# Side-chain swaps in a nanobody against a helix-turn-helix protein

The target is a helix-turn-helix domain-containing protein from Oscillospiraceae.

Target sequence: MKFYEINGKRNLCGDRIREARQKRRLSQSDLCKLLQLRGIMVERDVISRMESGSRIVTDFEAVAIAEVLEVPVLWLLGKE

Starting nanobody, numbered sequentially: EVQLVESGGGLVQAGGSLRLSCVASGITIETSMIAWYRQPPGNERDWVATILKGRSVYADSVKGRFTVSRDNAKNTLYLQMNSLEPEDTATYYCWDHYNKIWGQGTLVTVSS

A model of the two together, with the target as the first chain:
Amino acid sequence: MKFYEINGKRNLCGDRIREARQKRRLSQSDLCKLLQLRGIMVERDVISRMESGSRIVTDFEAVAIAEVLEVPVLWLLGKE
Amino acid sequence: EVQLVESGGGLVQAGGSLRLSCVASGITIETSMIAWYRQPPGNERDWVATILKGRSVYADSVKGRFTVSRDNAKNTLYLQMNSLEPEDTATYYCWDHYNKIWGQGTLVTVSS
């Protein structure tokens, strides 16, 4: 099964994940640890691929990321 | 030497509020990964909340009722517990993720 890309990206939120994480001075490893506490079992390299747009971000993951980074979900998805 | 000392526990009626403190020495709370856990009578310790570099995450059972905050000048972490229920009765512990150190615990009893 192949995943579709939109404008060379497999997610809408990668750049905003990176932006919000860096503003809060969290490493990708820090974000990974916080997400695992919320039941999102991803490793640091997965965070890197989400941020680059090369990995799909599921709706479960986007909601958890928005919660951990304390940003609105719509903002994370580029709709605010 | 790393030490965590919890305080502020006690008896409170359902619907009430209580603020727990965790005073740290040997580490700096501001840059540490510190968690609150609780152990209900006769049960295992359950994760409650974690703070790392100003970001807080909460267990679903306490989300919206409990808030973690810190006072960096006093090197102290707080757990503000609102809308307490009898199910919140437990001994509450601080945990330092990096040094693997537990505090001694402080007992919270919520009566109906």

All structures here are computed, and whether a swap helps, harms or leaves binding alone is likewise a prediction, not a measurement.

## Round 1: methionine 33 to asparagine, threonine 50 to tyrosine, tyrosine 98 to tryptophan

The binder's Met33 (CDR1) rests on target Lys33, its Thr50 (CDR2) meets target Leu37, and its Tyr98 (CDR3) grazes target Asp30 and Lys33. What happens when one becomes more polar and two grow?

Result: Predicted affinity is much lower, and no reliable pose emerges. Tyr50 may crowd target Leu37, though any of the swaps could be responsible. The starting design remains the reference.

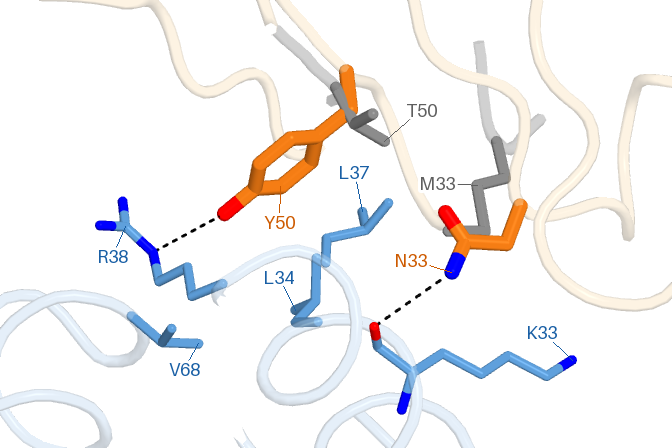
Binder threonine 50 to tyrosine and methionine 33 to asparagine near target Lys33 and Leu37, with old side chains gray, new ones orange and target residues blue. The close-ups each come from a single predicted structure, whose polar contacts are dashed; the description keeps to bonds found in a majority of the models.

## Round 2: threonine 50 to serine, valine 57 to glycine

In CDR2, Thr50 touches target Leu37, while Val57 lies against target Leu34, Leu37, Arg38 and Val68. Can both be trimmed?

Result: The pair is predicted to weaken binding sharply, leaving no dependable pose. Removing carbon from this largely hydrophobic patch probably costs packing. Neither swap is kept.

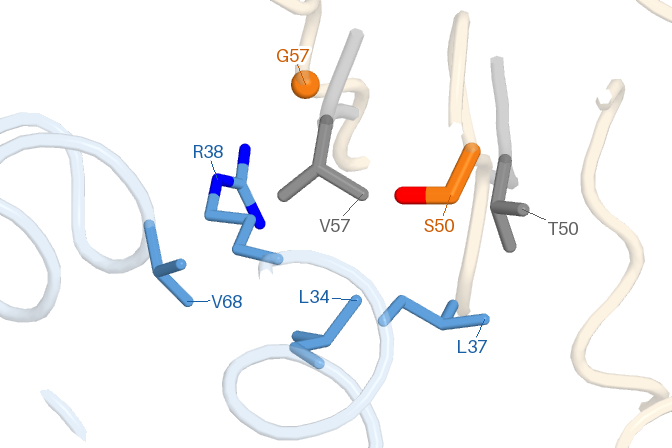
Binder valine 57 to glycine and threonine 50 to serine, near target Leu34, Leu37 and Val68.

## Round 3: serine 56 to alanine, valine 57 to phenylalanine, histidine 97 to arginine

The binder's Ser56 brushes target Glu70, its Val57 covers the patch around target Leu34, and its His97 (CDR3) has no lasting contact. What do an aromatic ring and a longer, charged side chain bring?

Result: The swaps are predicted to boost binding greatly, and all three enter the new reference. The pose shifts. Phe57 packs against target Leu26 and Leu34, Arg97 lies along target Lys33 and hydrogen-bonds to target Gln36, and Ala56 makes no steady contact.

Elsewhere, binder Ala35 meets target Leu37, binder Tyr37 hydrogen-bonds to that leucine's backbone, and binder Trp47 reaches target Arg38. The ring and the arginine plausibly both contribute, but their shares cannot be separated.

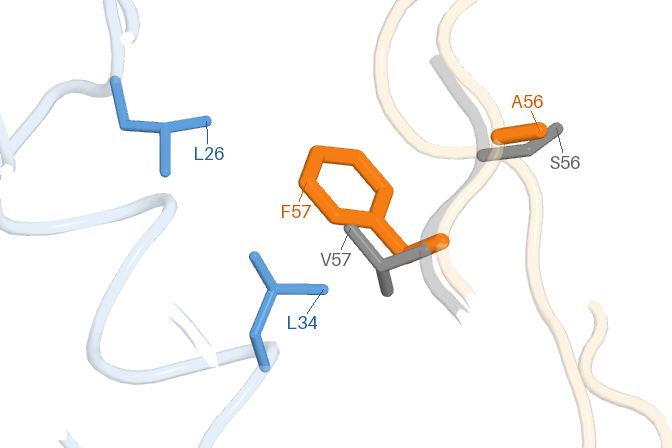
Binder valine 57 to phenylalanine and serine 56 to alanine near target Leu26 and Leu34, with the old binder laid onto the new pose.

## Round 4: alanine 35 to proline, lysine 53 to glutamine

Ala35 in CDR1 touches target Leu37, and Lys53 in CDR2 forms a salt bridge with target Asp30. How do a rigid residue and a neutral amide fare here?

Result: The predicted effect is strongly negative, so the reference stands. Gln53 hardly reaches target Asp30. Pro35 still meets target Leu37, but binder Tyr37 and Trp95 lose their hold on it. The missing salt bridge and a backbone distorted by proline are both plausible causes.

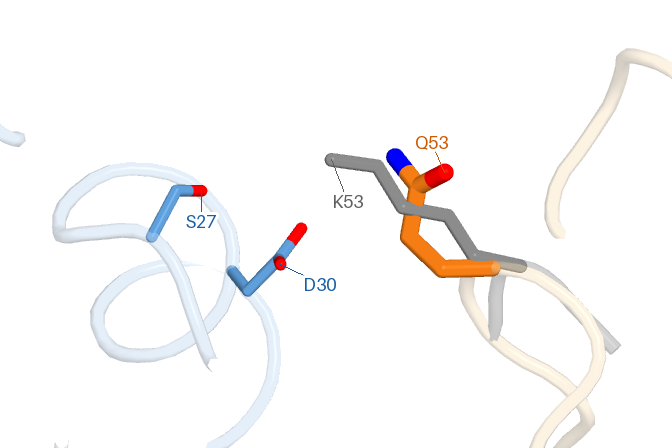
Binder lysine 53 to glutamine, beside target Ser27 and Asp30.

## Round 5: methionine 33 to alanine, leucine 52 to tyrosine

The binder's Met33 spans target Lys33 and Leu37, and its Leu52 (CDR2) sits on target Asp30 and Leu34. What follows from shrinking one and enlarging the other?

Result: Predicted affinity is essentially unchanged, and the reference is retained. Ala33 keeps only target Leu37, while Tyr52 covers target Asp30, Lys33 and Leu34 and hydrogen-bonds to the aspartate. The ring may make up for the surface that methionine gives up.

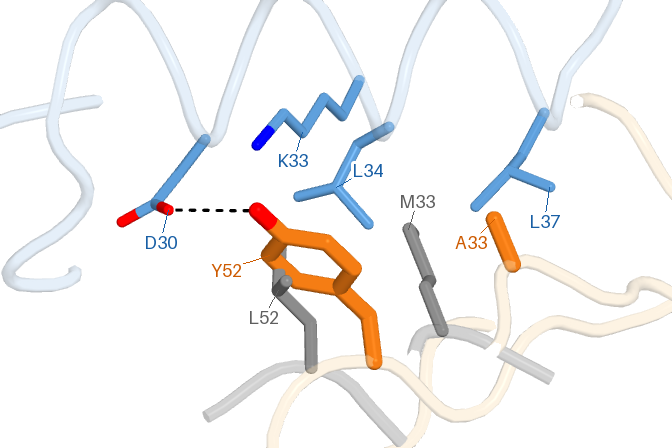
Binder leucine 52 to tyrosine and methionine 33 to alanine, near target Asp30, Lys33, Leu34 and Leu37.

## Round 6: phenylalanine 57 to threonine, lysine 100 to arginine

The binder's Phe57 lies on target Leu26 and Leu34, whereas its Lys100 (CDR3) has no steady partner. Can a small polar residue replace the ring?

Result: These swaps are predicted to diminish binding greatly and are discarded. Thr57 only skims target Leu34, Val68 and Glu70, and Arg100 also finds no partner. Lost hydrophobic packing at binder position 57 is the likelier explanation.

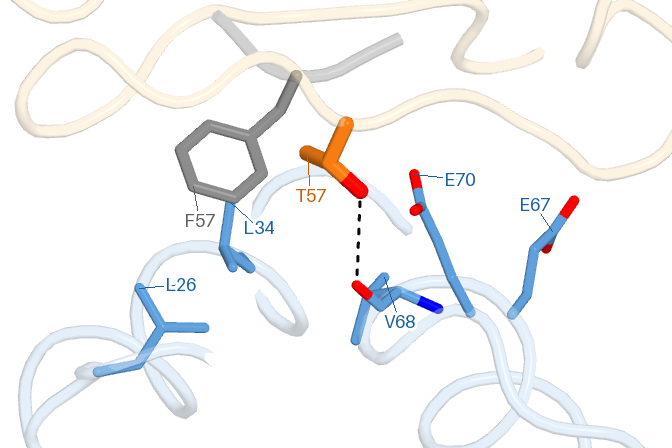
Binder phenylalanine 57 to threonine, near target Leu26, Leu34 and Val68.

## Round 7: phenylalanine 57 to tyrosine, tyrosine 58 to isoleucine

The binder's Phe57 contacts target Leu26 and Leu34, and its neighbor Tyr58 just brushes target Arg38. What does adding a hydroxyl to one ring and removing the other ring do?

Result: Predicted affinity is lower, and the reference holds. Tyr57 keeps target Leu34 but loses Leu26, while Ile58 remains peripheral. A hydroxyl may sit poorly among the leucines, although the isoleucine could also matter.

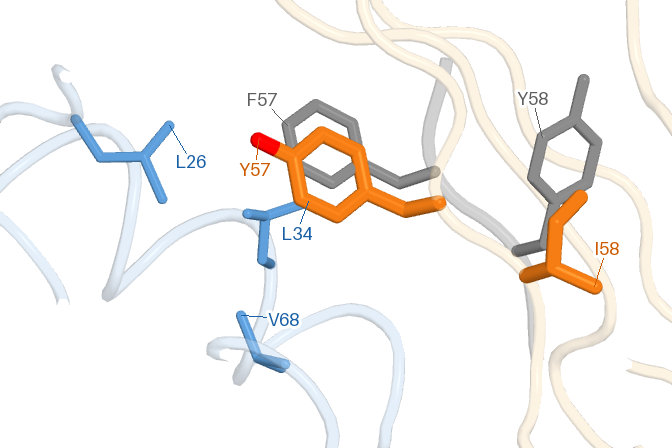
Binder phenylalanine 57 to tyrosine and tyrosine 58 to isoleucine, near target Leu26, Leu34 and Val68.

## Round 8: threonine 50 to leucine, phenylalanine 57 to aspartate

The binder's Thr50 meets target Leu37, and its Phe57 covers target Leu26 and Leu34. What if the first turns hydrophobic and the second acidic?

Result: The predicted effect is heavily negative, with no trustworthy pose, and both swaps are dropped. Burying a carboxylate against leucines is probably costly, and binder Leu50 may be too bulky.

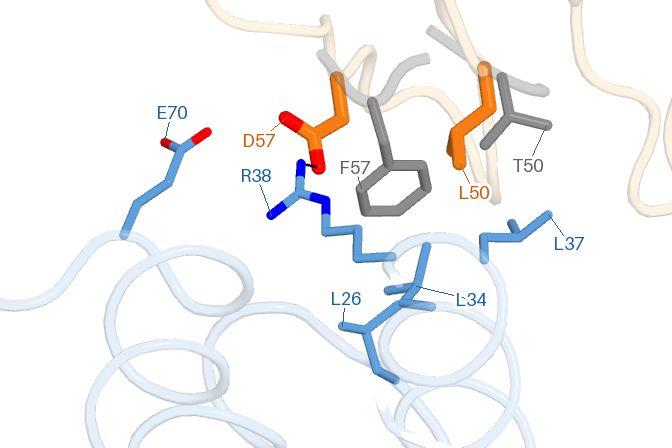
Binder phenylalanine 57 to aspartate and threonine 50 to leucine, near target Leu26, Leu34 and Leu37.

## Round 9: alanine 35 to glutamate, arginine 97 to serine

The binder's Ala35 touches target Leu37, while its Arg97 engages target Lys33 and Gln36. How does a move toward negative charge suit this partly basic helix?

Result: The pair is predicted to weaken binding severely and is not adopted. The pose shifts, with Glu35 forming a salt bridge to target Arg38 and Ser97 barely reaching the target. Binder Tyr37 and Trp47 leave target Leu37, and binder Leu52 leaves target Leu34. The new salt bridge apparently cannot repay these losses.

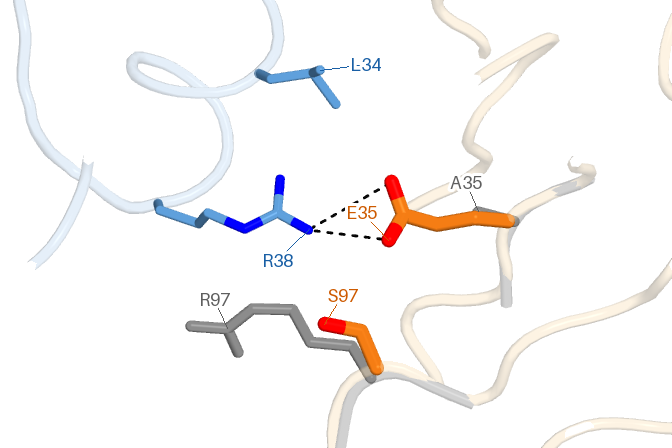
Binder arginine 97 to serine and alanine 35 to glutamate near target Leu34 and Arg38, with the old binder laid onto the new pose.

## Round 10: arginine 55 to glycine, alanine 59 to valine

In CDR2, Arg55 hydrogen-bonds to the backbone of target Arg24 and Arg25, while Ala59 has no stable contact. How much do these positions matter?

Result: Predicted affinity is far lower, no convincing pose appears, and the reference stays. Arg55 may anchor this edge of the interface, though Val59 could also disturb the binder's own structure.

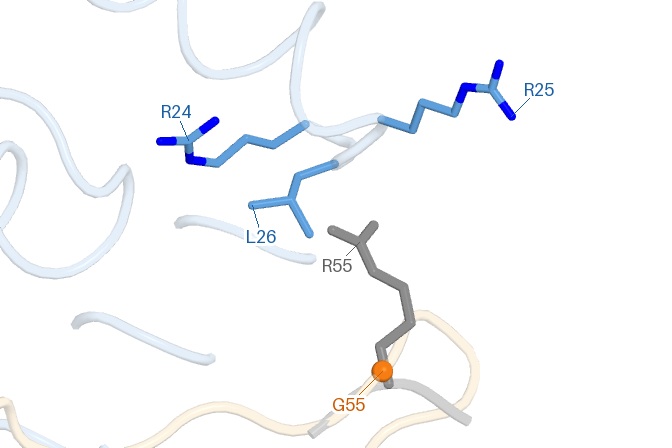
Binder arginine 55 to glycine near target Arg24, Arg25 and Leu26, with the variant laid onto the earlier design's pose.

## Round 11: alanine 35 to serine, phenylalanine 57 to tryptophan, arginine 97 to phenylalanine

The binder's Ala35 meets target Leu37, its Phe57 meets target Leu26 and Leu34, and its Arg97 meets target Lys33 and Gln36. What does more aromatic surface offer, alongside a small hydroxyl?

Result: The trio is predicted to diminish binding markedly and is set aside. Trp57 keeps both leucines and adds packing and a backbone hydrogen bond at target Val68. Phe97 packs on target Lys33 and Leu37 without bonding to Gln36. Ser35 hardly touches target Leu37, and binder Tyr37 loses its bond there. With gains and losses mixed, the contacts do not explain so large a drop.

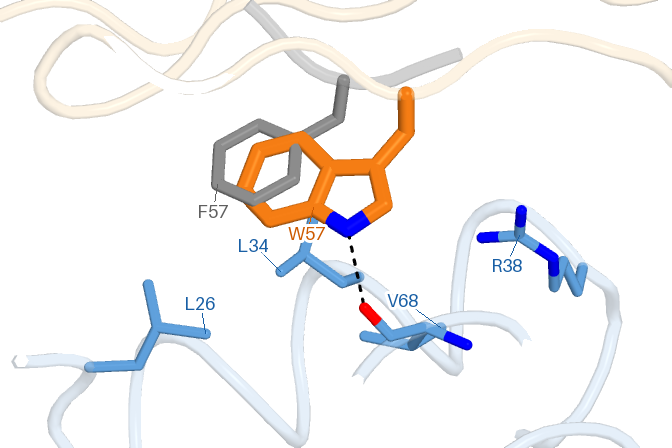
Binder phenylalanine 57 to tryptophan, near target Leu26, Leu34 and Val68.

## Round 12: leucine 52 to tyrosine, phenylalanine 57 to valine

The binder's Leu52 rests on target Asp30 and Leu34, and its Phe57 on target Leu26 and Leu34. Can the aromatic ring move from one position to the other?

Result: The predicted effect is strongly negative, without a credible pose, so nothing carries forward. Since Tyr52 is tolerated in round 5, albeit alongside Ala33, suspicion falls mainly on losing Phe57.

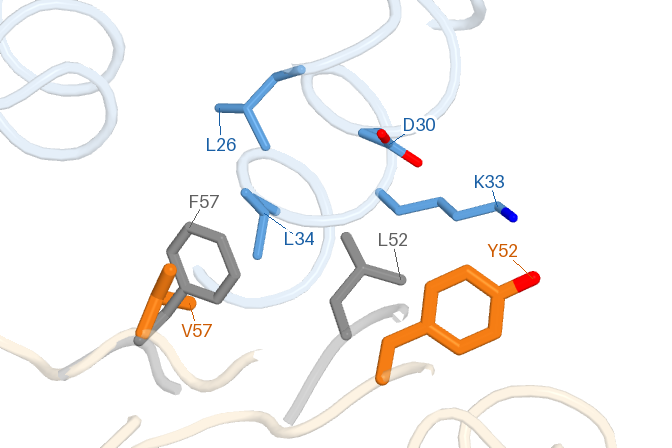
Binder phenylalanine 57 to valine and leucine 52 to tyrosine near target Leu26, Asp30 and Leu34, with the variant laid onto the earlier design's pose.

## Round 13: leucine 52 to valine, tyrosine 58 to tryptophan, alanine 59 to glycine

The binder's Leu52 contacts target Asp30 and Leu34, its Tyr58 grazes target Arg38, and its Ala59 has no regular partner. How does CDR2 take this redistribution of bulk?

Result: Predicted affinity is much lower and the pose cannot be placed reliably, leaving the reference intact. Valine may be too short to reach the target helix, and glycine may loosen the binder's backbone.

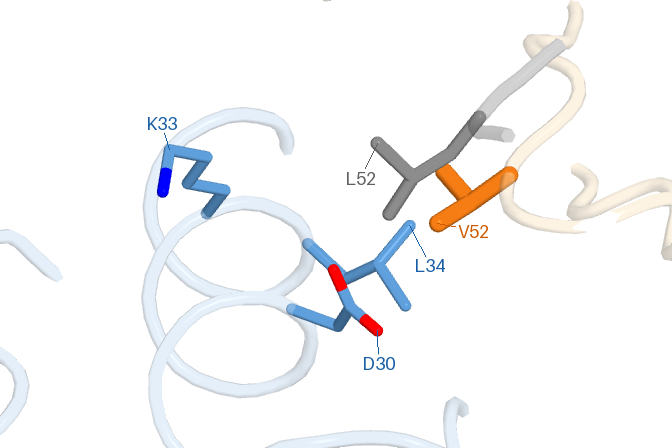
Binder leucine 52 to valine, near target Asp30, Lys33 and Leu34.

## Round 14: leucine 52 to phenylalanine, tyrosine 58 to histidine

Again, binder Leu52 sits on target Asp30 and Leu34, with binder Tyr58 at the fringe near target Arg38. What do a nonpolar ring at 52 and a smaller ring at 58 do?

Result: The pair is predicted to strengthen binding and becomes the reference. Phe52 adds target Lys33 to the leucine's contacts, while His58 lightly touches target Glu67 and Glu70. Binder Trp47 and Asp60 gain contacts with target Glu67, though binder Lys63 loses its salt bridge to target Glu70. Broader coverage of the helix by Phe52 is a plausible reason, but His58 may contribute.

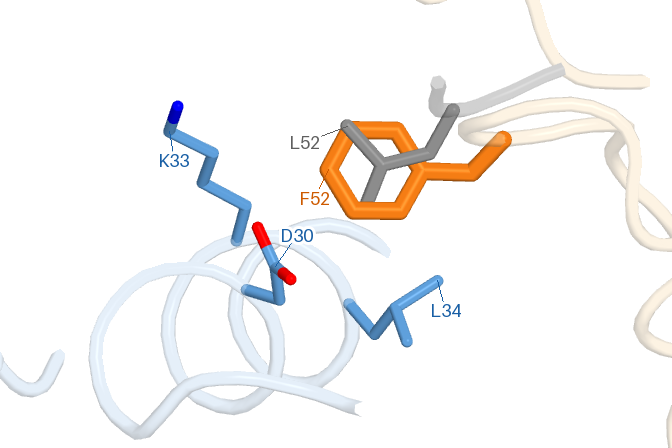
Binder leucine 52 to phenylalanine, beside target Asp30, Lys33 and Leu34.

## Round 15: phenylalanine 52 to histidine, arginine 97 to serine

The binder's Phe52 covers target Asp30, Lys33 and Leu34. Its Arg97 now packs on target Lys33 and Leu37 and bonds to Gln36. Can smaller polar residues serve?

Result: They are predicted to weaken binding greatly and are not kept. In a shifted pose, His52 hydrogen-bonds to target Asp30 but gives up Lys33 and Leu34, and Ser97 only grazes target Lys33. The new bond seems a poor exchange for the lost packing.

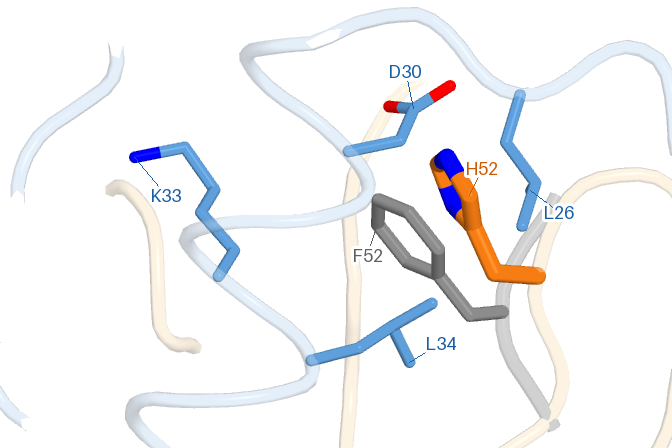
Binder phenylalanine 52 to histidine, near target Asp30, Lys33 and Leu34.

## Round 16: phenylalanine 52 to tyrosine, phenylalanine 57 to valine, arginine 97 to tyrosine

The binder's Phe52 and Arg97 line the target helix from Asp30 to Leu37, and its Phe57 touches target Arg24, Leu26 and Leu34. What about two tyrosines and a valine?

Result: Predicted affinity is far lower, so the reference persists. Tyr52 preserves the packing and hydrogen-bonds to target Asp30, but Val57 meets only target Val68, and Tyr97 moves to target Gln36 and Met41. The changes at 57 and 97 look the likelier causes.

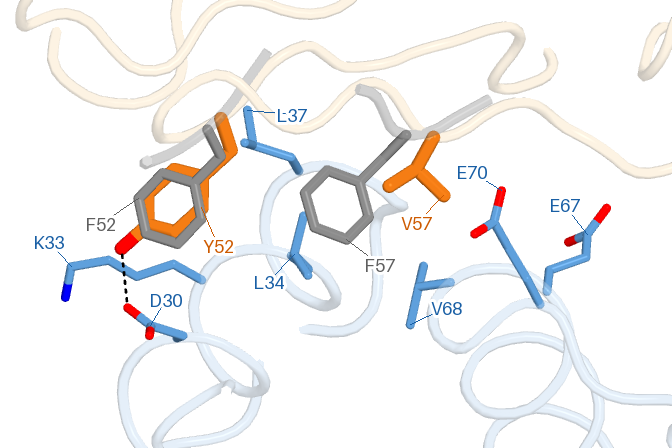
Binder phenylalanine 52 to tyrosine and phenylalanine 57 to valine, near target Asp30, Leu34 and Val68.

## Round 17: phenylalanine 52 to glycine, phenylalanine 57 to alanine

Both binder rings touch target Leu34, with Phe52 extending to target Asp30 and Lys33, and Phe57 to target Arg24 and Leu26. What happens without them?

Result: The predicted effect is severely negative, and the swaps are discarded. The binder adopts a different pose, with Gly52 making no steady contact and Ala57 on target Leu37. Together the rings probably help fix its orientation.

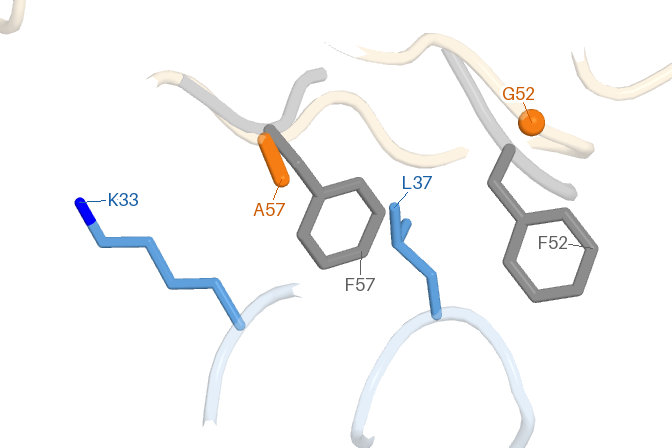
Binder phenylalanine 57 to alanine and phenylalanine 52 to glycine near target Lys33 and Leu37, with the old binder laid onto the new pose.

## Round 18: phenylalanine 52 to leucine, histidine 58 to tyrosine, tyrosine 98 to aspartate

The binder's Phe52 spans target Asp30, Lys33 and Leu34, its His58 skims target Glu67 and Glu70, and its Tyr98 brushes target Lys33. How do two reversions fare with an acid near that lysine?

Result: The combination is predicted to diminish binding, and the reference stands. Leu52 does not cover target Lys33, Tyr58 barely meets target Glu67, and Asp98 finds no steady partner. Undoing round 14 could account for the decline.

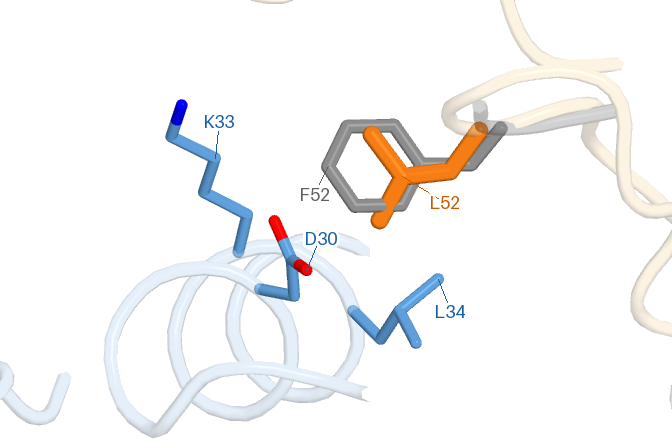
Binder phenylalanine 52 to leucine, beside target Asp30, Lys33 and Leu34.

## The final design

The best design overall comes from round 14 and carries Phe52, Ala56, Phe57, His58 and Arg97. Its interface is modelled with confidence, and its predicted affinity is much higher than the starting nanobody's.

Final sequence: EVQLVESGGGLVQAGGSLRLSCVASGITIETSMIAWYRQPPGNERDWVATIFKGRAFHADSVKGRFTVSRDNAKNTLYLQMNSLEPEDTATYYCWDRYNKIWGQGTLVTVSS

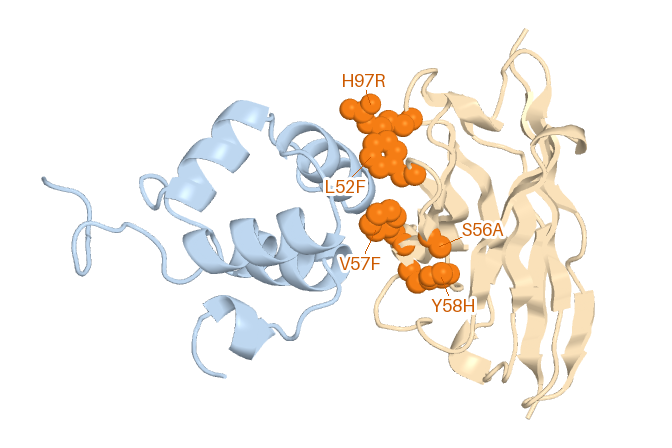
The final complex, with the target pale blue, the binder pale orange and side chains that differ from the start as orange spheres.

## What this target wants from a binder

The predictions favor hydrophobic cover over target Leu26, Leu34 and Leu37, although no swap is tested alone. Phenylalanine is preferred at binder position 57, where every replacement accompanies lower predicted affinity. Position 52 also favors phenylalanine, with leucine workable and tyrosine tolerated in one setting. Around target Leu37, the favored arrangement keeps binder Ala35 and Thr50 small, alongside Met33, Tyr37, Trp47 and Trp95.

At the edges, the predictions favor long, basic binder side chains: Lys53 for target Asp30, Arg55 for the backbone of target Arg24, and Arg97 for target Gln36 and packing along Lys33 and Leu37. They disfavor shrinking the rings at binder positions 52 and 57, placing acids against the target's leucines, and trading broad packing for an isolated hydrogen bond or salt bridge.